The target is a tetratricopeptide repeat protein.

Target sequence: MSRIEKLLEFMKTSGKDSFLQHALALEYIKVDKDEEARKLFNELLLREPTYIGSYYHLGKLLERVADFDKAIRIYKRGMEEAKKAGDQHSYNELQGALEDLEE

Starting nanobody, numbered sequentially along its chain: EVQLVESGGGLVQPGGSLTLSCAASGFIFSIFNMAWYRQAPGKKRELVAGITSRGSTKYMDSVKGRFTISRDNAKNSVYLQMNSLRAEDTAVYYCATSLENYPTILVDDSDYDLWGQGTLVTVSS

All structures and outcomes here are computed predictions, untested by experiment.

Round 1 pairs G26A in the binder's CDR1 loop with L106I in its CDR3 loop. In the starting design, our first baseline, G26 grazes target R47 and L106 grazes target R73. With both mutations, predicted association is disfavored relative to the baseline. The variant has no reliable modelled position on the target, and such faint original contacts don't explain the loss.

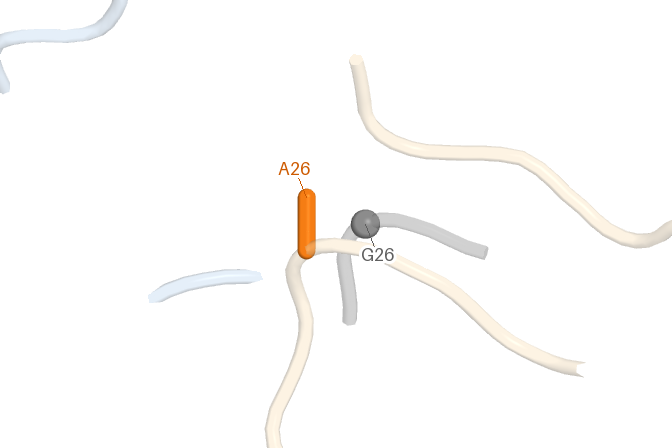
G26A, with the old side chain gray and the new one orange; target residues, blue in close-ups, are too distant to appear here. These views use one predicted model apiece and draw its polar contacts as dashes; the discussion ignores those that don't recur across predictions.

Round 2 tries F27D and L114N, replacing two binder residues that rest against target L46. Predicted binding trails the baseline by a wide margin. No dependable bound arrangement emerges. Surrounding a leucine with a charge and a polar amide probably removes useful hydrophobic contact, though neither mutation can be blamed individually.

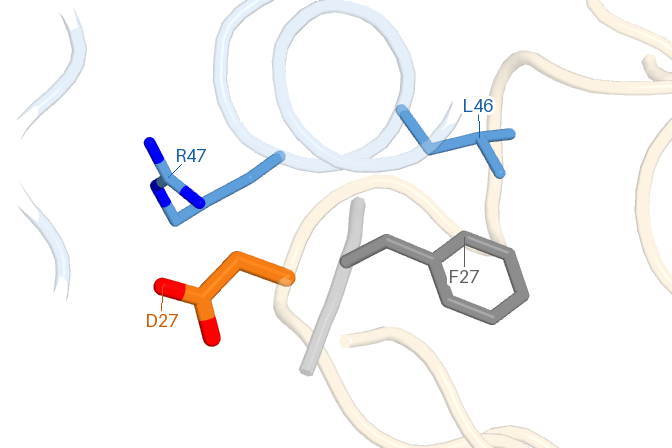
F27D beside target L46 and R47, with the variant overlaid on the earlier design's pose.

Round 3 combines F27W with N101Y. Binder F27 lies against target L46, while N101, in CDR3, only brushes target R77. The predicted interface is much worse than the baseline's, and the binder's placement becomes uncertain. Both side chains grow, so crowding at either site is plausible.

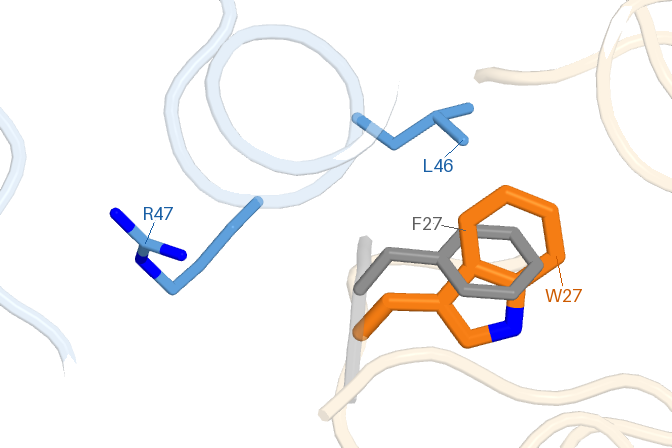
F27W near target L46 and R47, superimposed on the earlier pose.

Round 4 makes E100V in CDR3, where the glutamate touches target K70 and forms a salt bridge with target R73. With this mutation, binding is expected to be poorer. The new contacts can't be assigned with confidence, but valine has no charge to offer this basic patch, which likely accounts for the drop.

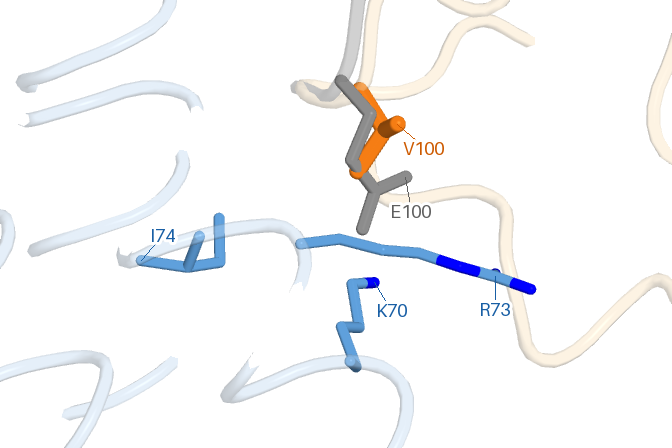
E100V with target K70, R73 and I74.

Round 5 tests L99Y. This CDR3 leucine nestles among target N42, L45, L46 and I74. Carrying tyrosine, the nanobody is predicted to be a far weaker binder than the baseline. It finds no convincing pose, perhaps because a large ring with a polar tip fits badly into this mostly hydrophobic spot between helices.

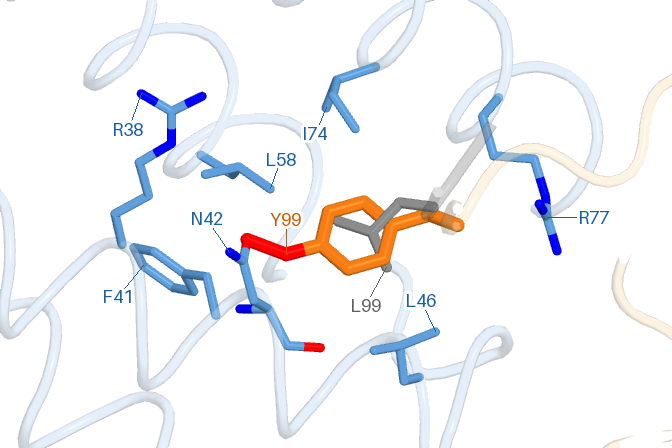
L99Y among target residues including N42, L46, I74 and R77.

Round 6 brings F27Y and L114I to two binder positions that contact target L46. The pair is computed to be unfavorable for binding, and no clear docking geometry results. The added hydroxyl or the altered branching may disturb the fit around L46, but their effects can't be separated.

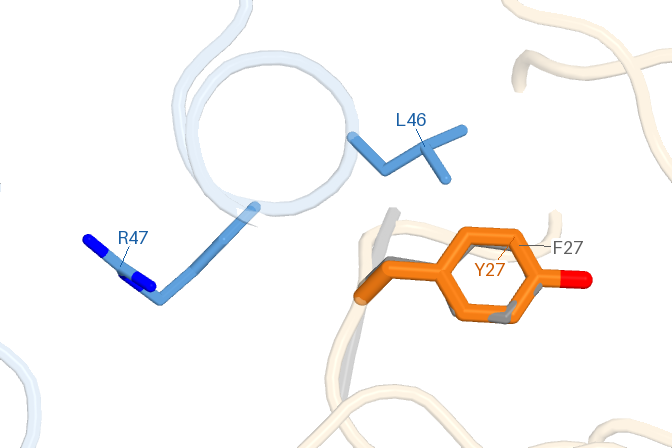
F27Y alongside target L46 and R47.

Round 7 makes L99V, shortening the binder leucine that meets target N42, L45, L46 and I74. Predicted association is favored over the baseline. V99 keeps contact with N42 and L46, and the binder's framework residue V2 now reaches target E43. Taken with the tyrosine result, this suggests that a compact hydrophobic side chain lets the binder seat more comfortably. L99V joins the baseline.

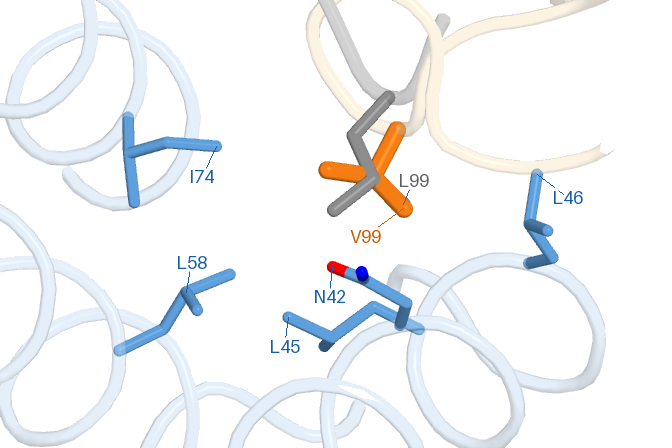
L99V with target N42, L45, L46, L58 and I74.

Round 8 couples I28P in CDR1 with Y102S in CDR3. Binder I28 sits against target P49, and Y102 against target R73. Modelled binding surpasses the baseline. P28 touches both R47 and P49, while S102 has no lasting contact. Binder V2, F32 and V99 also gain packing against target R47, P49 and I74, respectively. Proline may steady CDR1, or serine may relieve crowding near R73. Both mutations carry forward, with their separate contributions unknown.

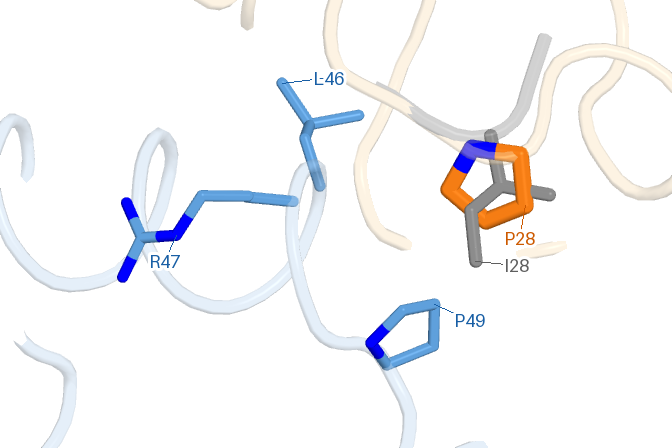
I28P next to target L46, R47 and P49.

Round 9 introduces G26Y and Y112L at binder positions that just skim target R47 and K70, respectively. The computed interface is far worse than the baseline's, with no trustworthy pose. Glycine may allow a backbone shape that CDR1 needs, which would also fit round 1, but both rounds include a second mutation.

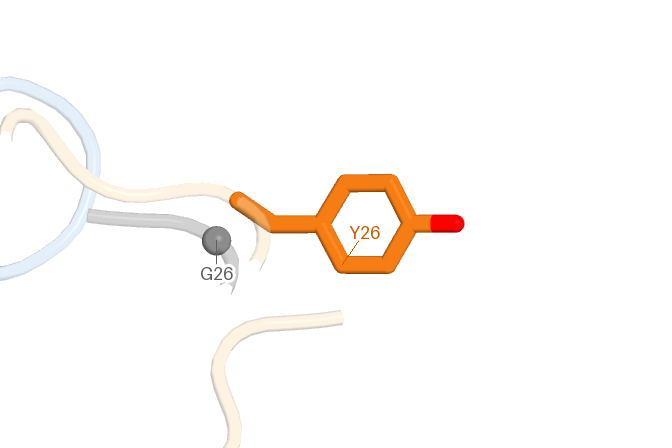
G26Y, with no target residue near enough to show.

Round 10 makes F32L in CDR1, where the ring lies across target L46 and P49. Binding is expected to be poorer with this change. L32 only grazes L46, and binder N101 loses the packing it has in the baseline against target R77. The broad ring probably spans this surface in a way leucine cannot.

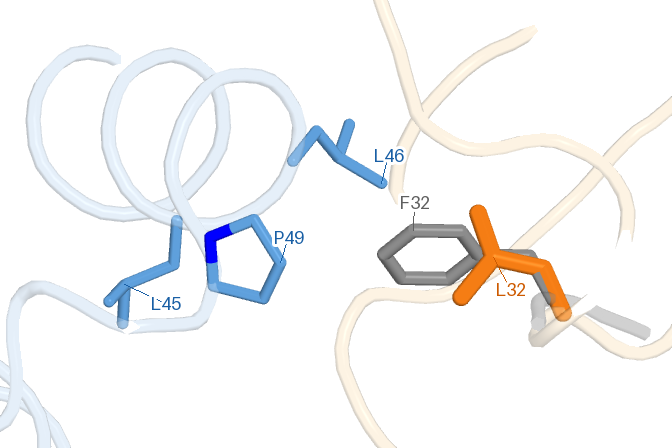
F32L with target L45, L46 and P49.

Round 11 tries N101S, trimming the binder asparagine that leans on target R77. The variant is predicted to bind far more weakly than the baseline. The binder shifts position, and S101 forms a hydrogen bond with target K30. Asparagine may help hold the original orientation, and a new hydrogen bond elsewhere need not compensate for losing it.

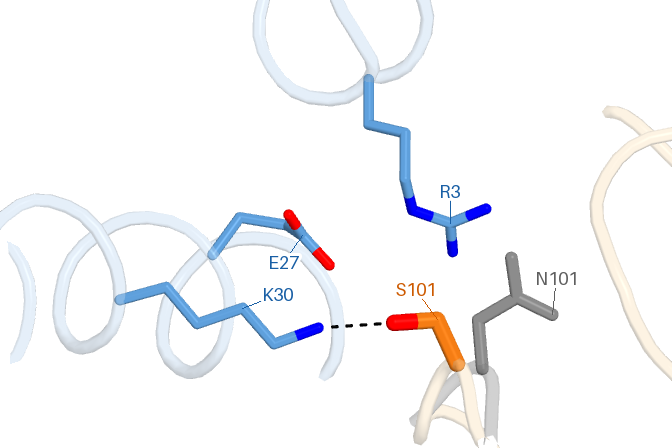
N101S near target R3, E27 and K30, with the old binder overlaid on the new pose.

Round 12 tests Y112W in CDR3, where the tyrosine has only marginal contact with target K70. The mutation is roughly neutral for predicted binding. Tryptophan stays just as peripheral, which probably explains why swapping rings matters little. The baseline keeps Y112.

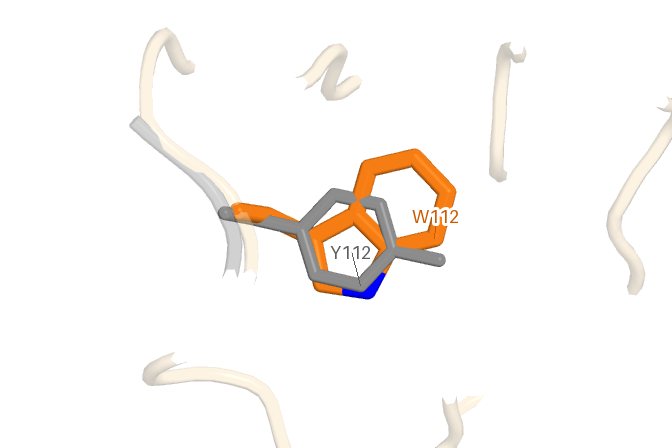
Y112W, with no target residue within drawing range.

Round 13 joins T97Y with L106I. Binder T97 brushes target L46, and L106 by now rests against target R73. Predicted association is strongly disfavored relative to the baseline, and the bound geometry is unresolved. Tyrosine may be too bulky at the base of CDR3, though L106I, shared with round 1, could also contribute.

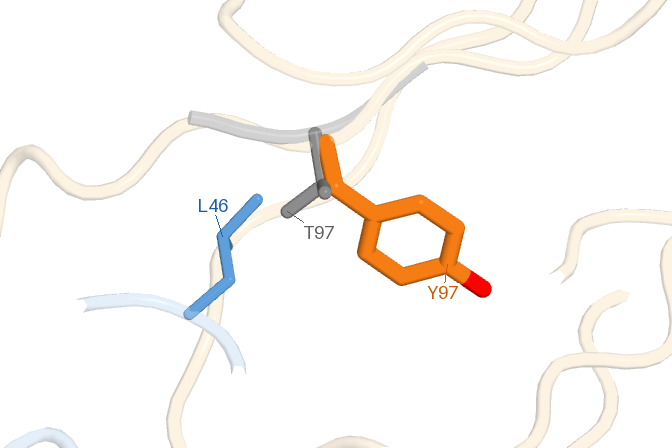
T97Y and target L46, with the variant placed on the earlier pose.

Round 14 combines S98T and D111H in CDR3. S98 lightly touches target L46 and K70. D111 makes a salt bridge with target R73 and a backbone hydrogen bond to K70, while sitting near the target's like-charged D67. Modelled binding falls far behind the baseline, with no reliable pose. Losing the salt bridge may outweigh any relief from repulsion, although S98T is not tested alone.

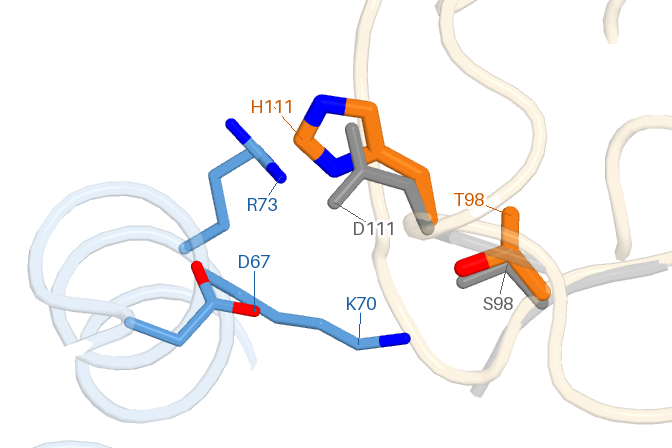
D111H and S98T with target D67, K70 and R73, superimposed on the earlier pose.

Round 15 makes F27V on its own, replacing the binder ring that contacts target L46. The predicted interface is about equal to the baseline's. Valine still sits against L46, suggesting that hydrophobic contact here doesn't require an aromatic ring. F27 stays in the baseline.

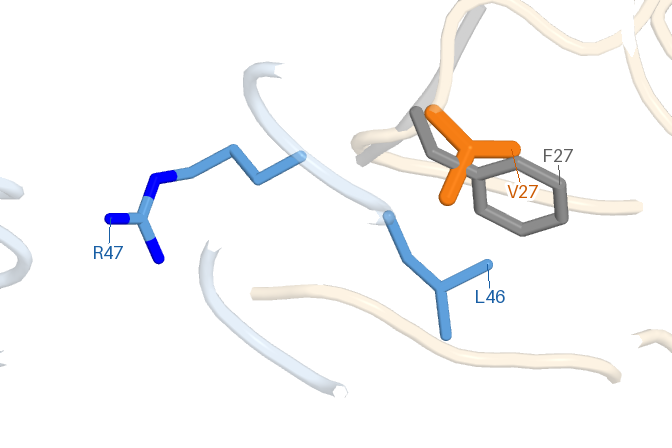
F27V beside target L46 and R47.

Round 16 tries L106D, where the binder leucine lies against target R73. With this mutation, binding is expected to be much poorer. Despite its opposite charge, aspartate hardly reaches the arginine. Leucine probably suits the hydrocarbon portion of R73, whose charge already has partners in binder E100 and D111.

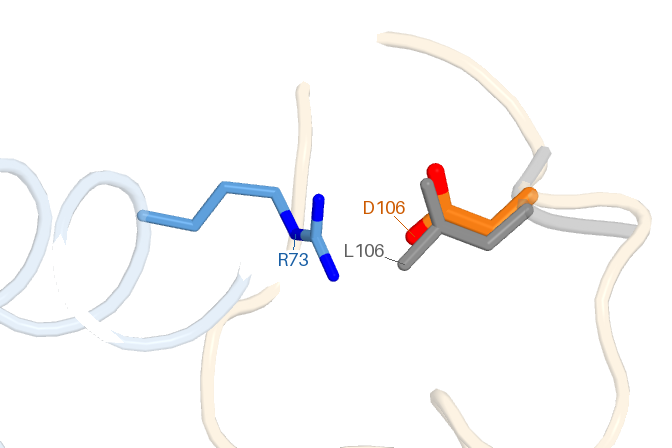
L106D with target R73.

Round 17 tests S98L, at a binder serine on the fringe of target L46 and K70. Carrying leucine, the nanobody is predicted to be a stronger binder than the baseline. L98 touches the same residues just as lightly, so the contacts don't explain the gain. S98L is carried forward.

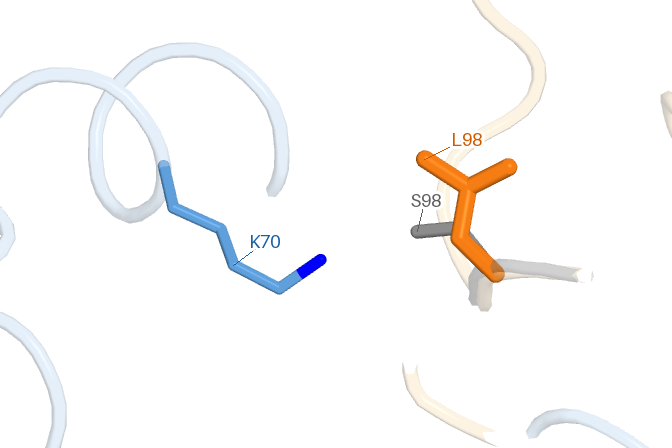
S98L near target K70.

Round 18 pairs P28Y with D111W. Binder P28 rests on target P49, while D111, close to target D67, has its salt bridge to R73 and backbone hydrogen bond to K70. The combination is highly unfavorable for predicted binding. Y28 keeps the P49 contact and adds a hydrogen bond between its backbone and that of target L46. W111 retains the K70 hydrogen bond and lies against target D69, K70 and R73. However, the salt bridge from position 111 disappears, and binder E100 loses its salt bridge to K70 and its packing on target K70 and I74. The lost charge pairs may outweigh the new contacts, though either mutation could contribute.

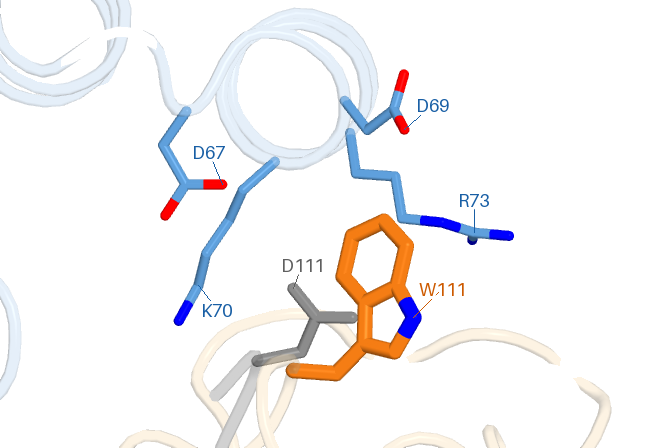
D111W among target D67, D69, K70 and R73.

The best design overall carries I28P, S98L, L99V and Y102S. Its predicted binding is far better than the start's, and its interface is modelled with confidence.

Final sequence: EVQLVESGGGLVQPGGSLTLSCAASGFPFSIFNMAWYRQAPGKKRELVAGITSRGSTKYMDSVKGRFTISRDNAKNSVYLQMNSLRAEDTAVYYCATLVENSPTILVDDSDYDLWGQGTLVTVSS

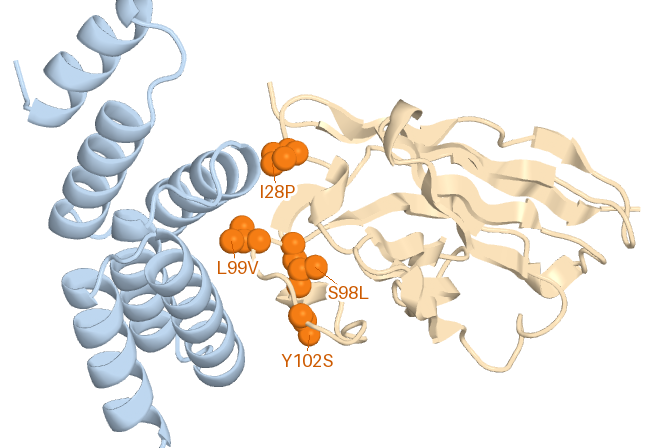
The final complex, with the target pale blue, the binder pale orange and side chains that differ from the start as orange spheres.

The predictions favor a binder that covers target L46 and P49 with hydrophobic side chains. Binder V2, F27, F32 and L114 gather around L46, while P28, I31 and F32 meet P49. Position 32 does better with phenylalanine than leucine, whereas position 27 accepts valine. Position 99 favors a compact valine against target N42, L45, L46 and I74, and position 98 prefers leucine to serine for reasons that remain unclear.

Around target K70 and R73, the predictions favor acidic partners: binder E100 pairs with both, D111 with R73 and D113 with K70. Beside them, binder L106 supplies nonpolar contact with R73, and N101 meets target R77. The changes to avoid are a bulky ring at binder position 99, serine at 101, aspartate at 106 and loss of the acid at 100. Paired mutations also caution against replacing G26 or D111, or putting polar side chains at both 27 and 114.